# Side-chain preferences of a minibinder against a bacterial protein acetyllysine N-acetyltransferase

The surface that the binder covers on its target, a bacterial protein acetyllysine N-acetyltransferase, has two parts. One is helical, with hydrophobic side chains lying beside charged ones. The other consists of loops that offer aromatic rings, polar side chains and exposed backbone. All structures and binding outcomes described here come from computation, and none has been measured in a laboratory.

Target sequence: MMETCRLLKESLCEARFVVALSGAGLSTAAGIPDFRGKEGVYAKGLYDPYKTFDIGYFRQDPSHFFRFAKEFFSVYDKIRPTRGHLFLSALEREGKLKGVITQNIDGLHQLAGSQKVTEIHGSFFKGHCLACGREYPFQWMRETLREREELRCECGGVVKPDIVFFGEAVEGLSEAEDLARRADLFLVMGSSLTVQPAGFLPRLCSGKVVILNQGDVNFPQERTFLRFDQPIDRVVESLGY

Starting sequence of the 64-residue minibinder: MSSLKQLTAEELDEFQERFGIPRQEPDPESDETVEFTVKDEDGTEYILIINLDGPADVFVYEVN

The two are predicted to dock like this:
Amino acid sequence: MMETCRLLKESLCEARFVVALSGAGLSTAAGIPDFRGKEGVYAKGLYDPYKTFDIGYFRQDPSHFFRFAKEFFSVYDKIRPTRGHLFLSALEREGKLKGVITQNIDGLHQLAGSQKVTEIHGSFFKGHCLACGREYPFQWMRETLREREELRCECGGVVKPDIVFFGEAVEGLSEAEDLARRADLFLVMGSSLTVQPAGFLPRLCSGKVVILNQGDVNFPQERTFLRFDQPIDRVVESLGY
Amino acid sequence: MSSLKQLTAEELDEFQERFGIPRQEPDPESDETVEFTVKDEDGTEYILIINLDGPADVFVYEVN
Repeated sequence: MMETCRLLKESLCEARFVVALSGAGLSTAAGIPDFRGKEGVYAKGLYDPYKTFDIGYFRQDPSHFFRFAKEFFSVYDKIRPTRGHLFLSALEREGKLKGVITQNIDGLHQLAGSQKVTEIHGSFFKGHCLACGREYPFQWMRETLREREELRCECGGVVKPDIVFFGEAVEGLSEAEDLARRADLFLVMGSSLTVQPAGFLPRLCSGKVVILNQGDVNFPQERTFLRFDQPIDRVVESLGY
Repeated sequence: MSSLKQLTAEELDEFQERFGIPRQEPDPESDETVEFTVKDEDGTEYILIINLDGPADVFVYEVN
């Protein structure tokens, strides 16, 4: 780790266009369940993914998703950005990091002070009625689910948080591609790169790709400049952040 | 300049028929992705990327 940390520190000093891709591994230290990985809520049997996160199933029976959403909102006040989130925010303030692309829906990059965040799987922090399109803010959705079992619009339609479900279009893909192609240093933080399109994005970088992720990663070793198979916060601490 | 495009079900059907790619069945219990690299008559290369862990989330990348 000492040699790879030194090389990463040197690369950060030299870089002029840093881009980061973050996944669930960045947020698990903050107490947020991993929703899609092998260690996630699917693999642990806490939620049936077809009944919870499929747009077709949600349209027929939204109750499984709203049970999940109630639990997420109930723990939200305890959620804090990790050292990894704060590191990326600091790099942005230094003018080195030009954007964060995130698979996460938890808003922790923004809470850490990051301004340029592309949420390709959407967010819990706004929603809309599937019937009339009216937008609803996070505070309304959280307060409503404390007392109700579902979110209903004034028009009678169901309100869905703007999370990208199975069967829905991803968001911000064009912006994410532009960032990835322009990066001279691409940081993969807490992602196994197994979920697309996010997993493809580091391939678009012609510069250095650095991976901070515990466990398997779907990325060619010959394209990987540095690999850290350790807790992200420990690596970041070693960099002086 | 190439780009990633998310395909609709109709676009996927047309792409698979054009290039002879077998239909993939979704598997929400899987974290696997399958990739197919194909070329058209003009030599343009495409990478078709299919997530198996949901309803056919499918992307194509035109290589330049």

Each design is made from the best one so far, called the incumbent, and is compared with it.

## Strand 3 and the target's Gln196

The first design combines P28A, in a binder loop, with N51R, in strand 3, and scores below the incumbent. The binder's Pro28 has no consistent target contact at this stage, whereas its Asn51 rests against the target's Gln196 and hydrogen-bonds to that residue's backbone. The variant cannot be placed reliably on the target, so its contacts are unknown. The loss of Asn51 is the likelier cause, although the pairing leaves this open.

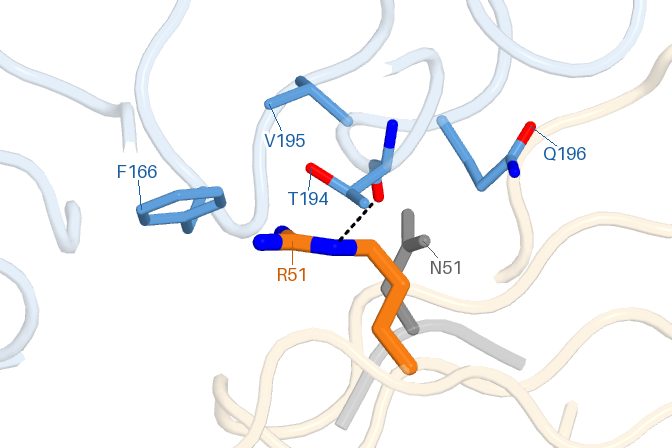
N51R is shown with the target's Phe166, Thr194, Val195 and Gln196, with the old side chain in gray, the new one in orange and target residues in blue. In every panel, a dashed line is a polar contact in that particular model; the description keeps to bonds found in a majority of the models.

N51H, made alone, is also predicted to be harmful. Again no dependable binding geometry emerges. Histidine can donate a hydrogen bond, but its ring may be unable to present the donor to the target's Gln196 backbone as the smaller amide does.

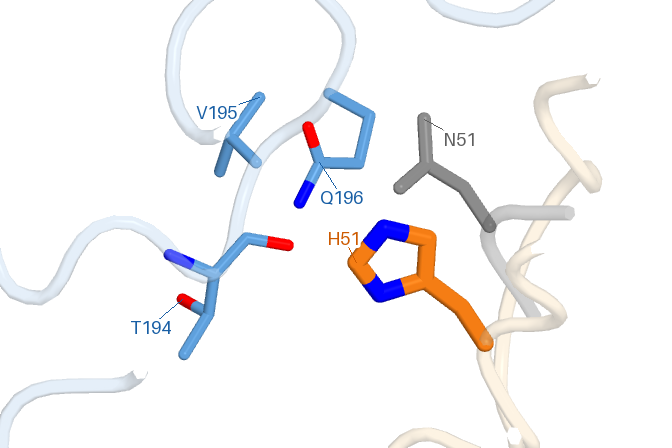
N51H is shown beside the target's Thr194, Val195 and Gln196.

With N51Y, predicted affinity is likewise lower, and the binder's placement remains uncertain. Arginine, histidine and tyrosine differ chemically but are all larger than asparagine, which suggests that the site requires a compact hydrogen-bonding group. The starting design remains the incumbent.

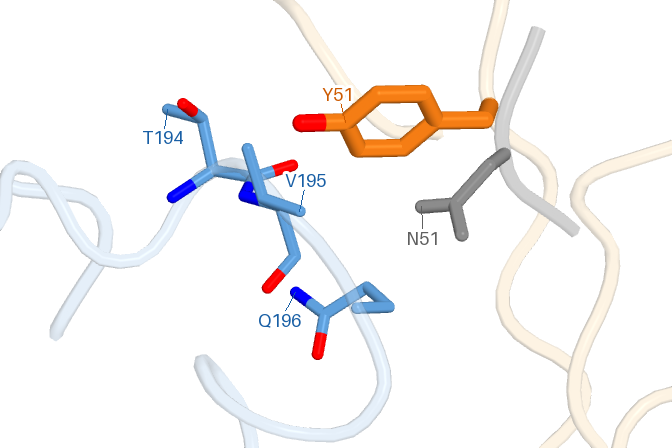
N51Y is shown with the target segment from Thr194 to Gln196.

## Binder loops and strand 2 against the target's loops

The loop substitutions S2K and D31W are together predicted to be harmless, but bring no gain and are not kept. The binder's Lys2 preserves the backbone hydrogen bond to the target's Arg181 while losing the one made by the serine side chain. Binder Asp31 only grazes the target's Lys38 and Thr194, whereas tryptophan lies against its Arg36, Gly37, Lys38 and Tyr42. Either this broader contact adds little, or the two substitutions offset each other.

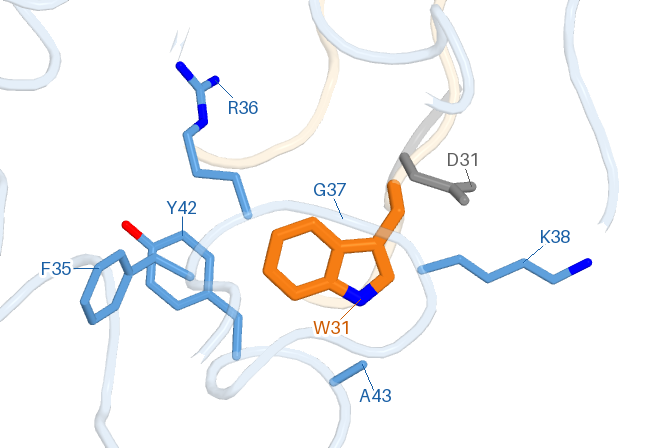
D31W is shown among target residues including Arg36, Gly37, Lys38 and Tyr42.

T33S, in strand 2, is predicted to be helpful and gives a new incumbent. Threonine makes only marginal contact with the target's Thr194 and Gln196, but serine hydrogen-bonds to Gln196. Removing the methyl group plausibly frees the hydroxyl to turn toward its partner. Nearby, the backbone of binder Asp31 gains a hydrogen bond to the target's Thr194. The binder's N-terminus also adjusts: Ser2 and the Ser3 backbone bond to the target's Glu177, while Ser2 loses its backbone bond to target Arg181 and Leu4 stops packing against Glu177.

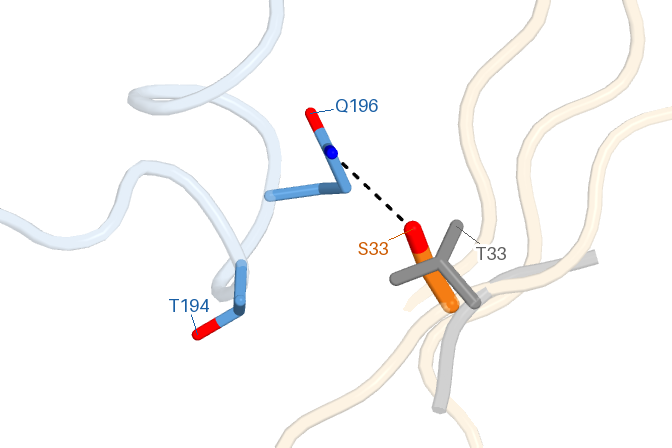
T33S is shown with the target's Thr194 and Gln196.

G54Y, in the loop after strand 3, scores above this incumbent and is carried forward. Glycine scarcely reaches the target's Phe166. Tyrosine settles against the target's Tyr50, Phe166 and Gly167 and hydrogen-bonds to the target's Asp54. The binder's Asp31 and Asp53 also gain contact with target Gly37 and Phe166, respectively, while its Pro55 leaves target Tyr50. The benefit probably comes from covering an aromatic patch that glycine leaves exposed.

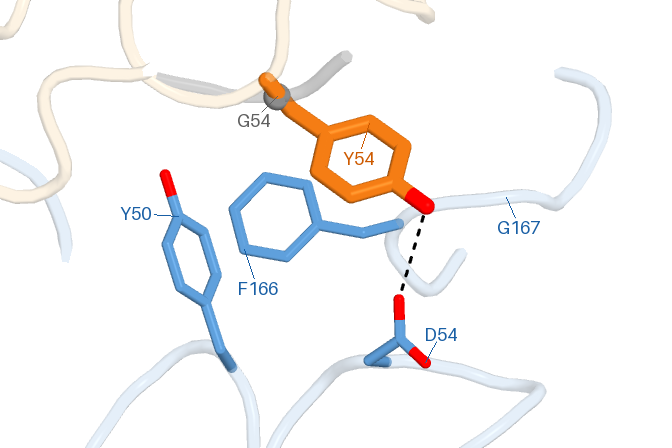
G54Y is shown with the target's Tyr50, Asp54, Phe166 and Gly167.

## The N-terminus and the target's helices

With S2Y, predicted affinity is much lower. In the incumbent, binder Ser2 sits against the target's Ser174 and hydrogen-bonds to its Glu177. Tyrosine instead lies on the target's Phe200 and Leu204, with a backbone bond to its Arg181. Meanwhile the binder's Leu4 loses contact with Phe200, and its Tyr61 loses both the packing against Leu204 and the hydrogen bond to Arg181. The new ring appears to compete for a surface that the binder already occupies.

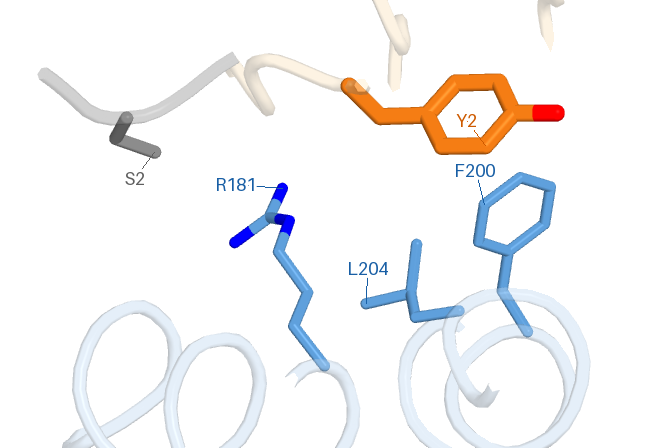
S2Y is shown with the target's Arg181, Phe200 and Leu204, with the old binder superimposed on the new pose.

At the adjacent loop position, S3R is predicted to be helpful and joins T33S and G54Y in the incumbent. Arginine keeps the backbone hydrogen bond that serine makes to the target's Glu177, but also brings a positive charge close to the target's Arg181. That would ordinarily be unfavorable, so the contacts do not explain the gain.

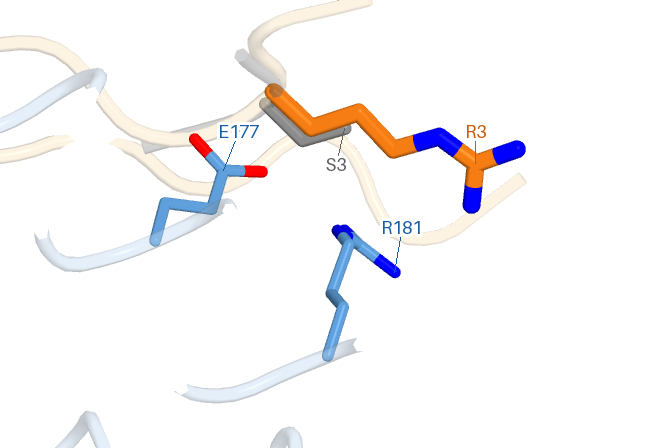
S3R is shown beside the target's Glu177 and Arg181.

## The aromatic patch around the target's Phe166

Y54P scores below the incumbent. Proline only brushes the target's Tyr50 and Phe166, giving up tyrosine's packing and its hydrogen bond to the target's Asp54. The binder's Pro55 and Phe59 gain contacts, but its Asp53 loses those with target Tyr50 and Phe166, and its Asp57 no longer bonds to the backbone of target Gly167. Proline may therefore distort the loop as well as remove the aromatic ring.

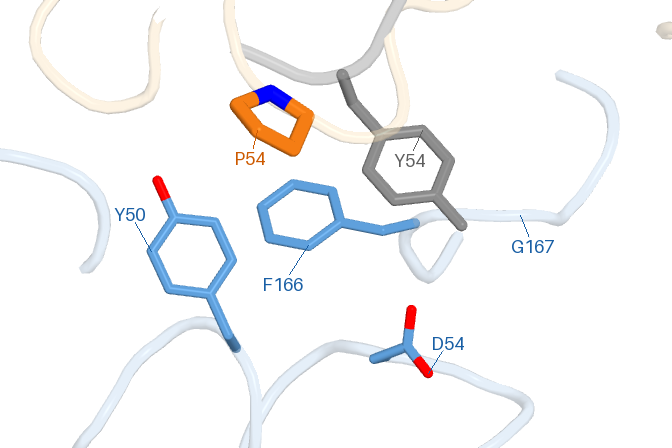
Y54P is shown with the target's Tyr50, Asp54, Phe166 and Gly167.

Pairing M1L with Y54F leaves predicted affinity about the same, and the incumbent stands. At the binder's N-terminus, methionine has only a glancing contact with the target's Glu177, and leucine has no persistent one. Phenylalanine covers the target's Tyr50, Phe166 and Gly167 but cannot hydrogen-bond to its Asp54. Unless M1L conceals a cost, the ring at binder position 54 matters more than the hydroxyl.

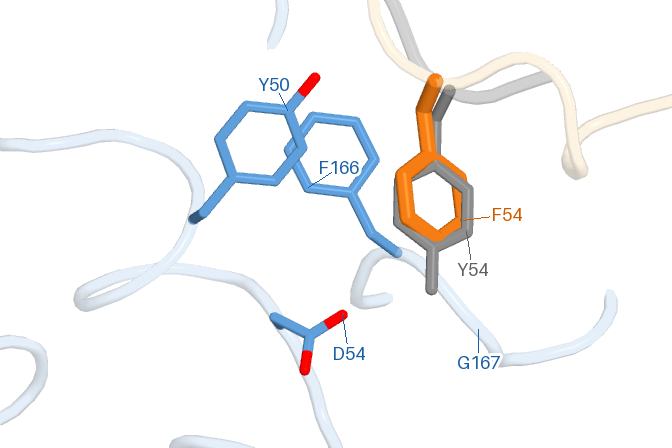
Y54F is shown among the target's Tyr50, Asp54, Phe166 and Gly167.

## The helical face from the target's Leu173 to Arg203

A design with L4F in strand 1 and E35D in strand 2 scores far below the incumbent. Like leucine, binder Phe4 contacts the target's Leu173 and Phe200, but it presses against target Glu177 and lacks leucine's backbone hydrogen bond to that residue. Binder Asp35 retains the salt bridge to the target's Arg203. A reasonable inference is that the bulkier ring displaces strand 1, although neither substitution is tested alone.

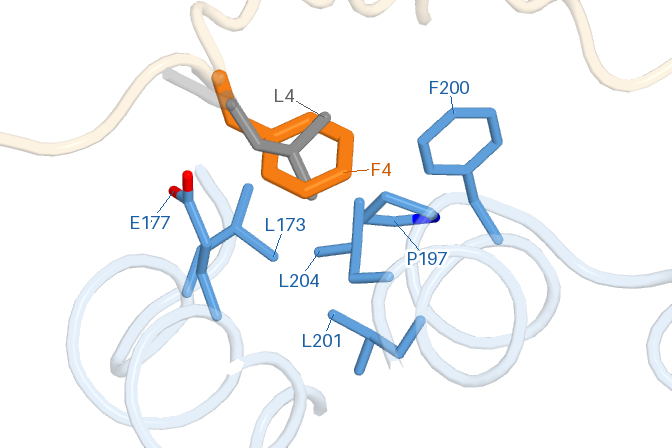
L4F is shown with target residues including Leu173, Glu177, Phe200 and Leu204.

E35F is predicted to be harmless, though it does not displace the incumbent. The salt bridge to the target's Arg203 gives way to packing against its Gln196, Phe200 and Arg203, while binder Leu4 loses contact with Phe200. The salt bridge thus seems replaceable, which adds to the suspicion that L4F is responsible for the preceding result.

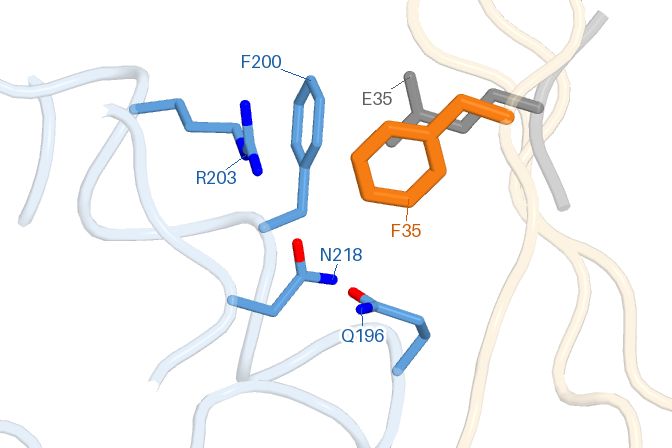
E35F is shown with the target's Gln196, Phe200, Arg203 and Asn218.

With R3P, in the binder's N-terminal loop, predicted affinity is lower. Proline touches the target's Glu177 but does not make the backbone hydrogen bond that both serine and arginine form with it. Proline has no amide hydrogen to donate, which probably accounts for the missing bond, and the substitution also removes whatever advantage arginine provides.

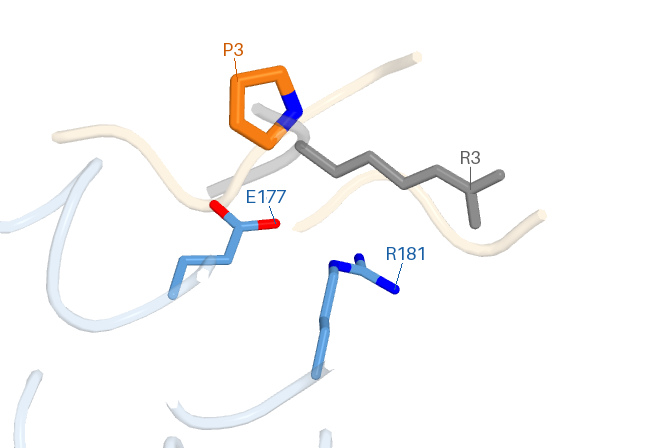
R3P is shown beside the target's Glu177 and Arg181.

## Strands 1 and 4 and the loop facing the target's Gly167

D57T, in the loop before strand 4, scores about level with the incumbent and is not retained. Aspartate's hydrogen bond to the backbone of the target's Gly167 disappears, and threonine only skims target Phe166 and Gly167. The binder's Phe59 gains contact with the target's Leu173. The lost bond may contribute little, or the new packing may make up for it.

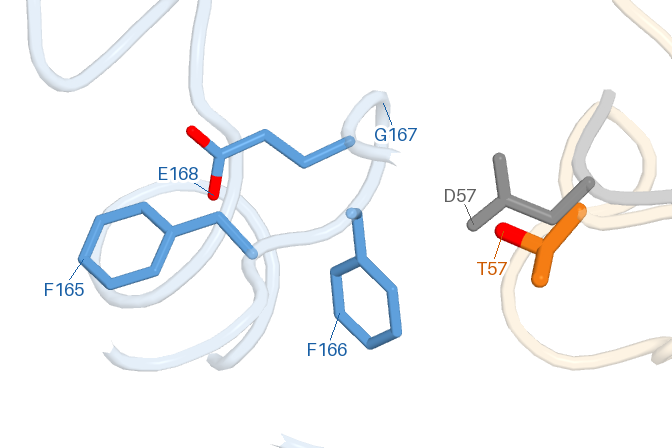
D57T is shown with the target loop from Phe165 to Glu168.

D57P, at the same position, is predicted to be harmful. It loses the same hydrogen bond and gains the same Phe59 contact as D57T, so those changes are unlikely to explain the difference. Proline makes only slight contact with the target's Val170, and in addition binder Asp53 parts from target Phe166 and binder Tyr54 from target Gly167. Its constrained backbone probably pulls these neighbors out of position.

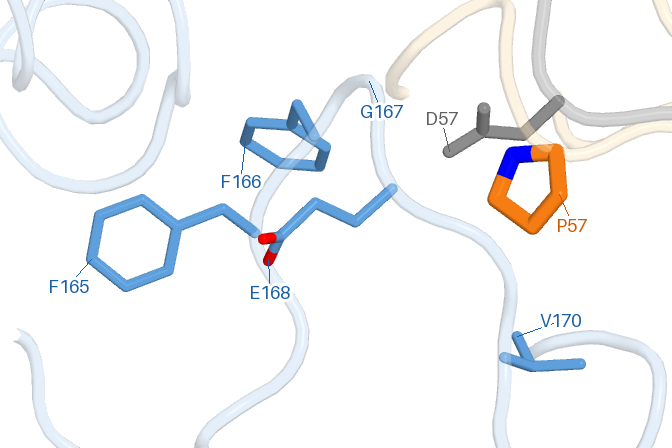
D57P is shown with target residues including Phe166, Gly167 and Val170.

K5M in strand 1 and V58A in strand 4 are together predicted to be helpful, and both are kept. Methionine, like lysine, lies at the very edge of contact with the target's Leu173, and neither valine nor alanine at binder position 58 consistently reaches the target. Elsewhere, binder Ser2 loses its hydrogen bond to the target's Glu177. These contacts offer no explanation for the improvement, and neither substitution can be credited separately.

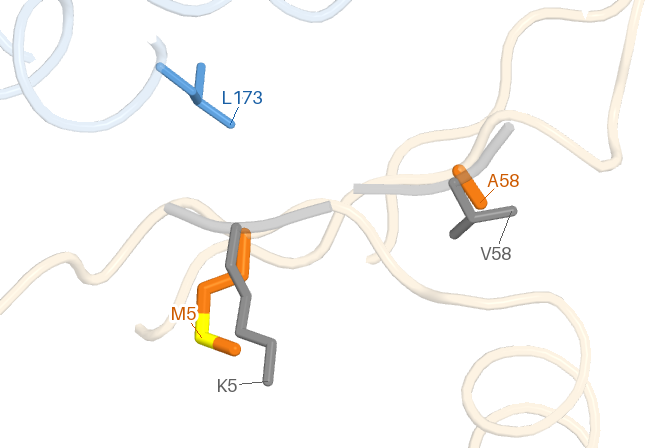
K5M and V58A are shown with the target's Leu173.

## The interface as a whole

The best design carries S3R, K5M, T33S, G54Y and V58A. Its predicted affinity is much higher than that of the starting design, and its interface is modelled with confidence.

Final sequence: MSRLMQLTAEELDEFQERFGIPRQEPDPESDESVEFTVKDEDGTEYILIINLDYPADAFVYEVN

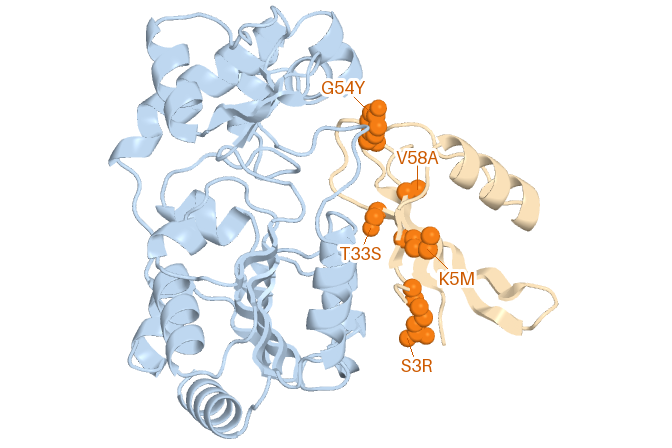
The final complex is shown with the target in pale blue, the binder in pale orange and the side chains that differ from the start as orange spheres.

On the helical face, the predictions favor hydrophobic packing bordered by hydrogen bonds. The binder's Leu4, Ile47, Ile49 and Tyr61 gather on the target's Phe200, and its Phe59 covers target Val170, Gln196 and Pro197. Of these binder residues only Leu4 is varied, so the others' roles rest on the modelled structure alone. The backbone at binder positions 3 and 4 bonds to the target's Glu177, with arginine and leucine the preferred residues, while position 35 accepts either glutamate or phenylalanine.

Along the target's loops, the predictions favor small polar side chains at binder positions 33 and 51, where serine and asparagine hydrogen-bond to the target's Gln196. They also favor an aromatic ring at binder position 54, against the target's Tyr50 and Phe166. Binder Gln6, unchanged throughout, bonds to the backbone of target Glu168 and Val170. Binder Met5 and Ala58 are favored as a pair despite having little direct contact.

The predictions argue against larger residues at binder position 51, proline at positions 3, 54 and 57, tyrosine at position 2 and, less certainly, phenylalanine at position 4. Added bulk fares best where it covers unoccupied target surface and leaves the surrounding hydrogen bonds and packing largely in place.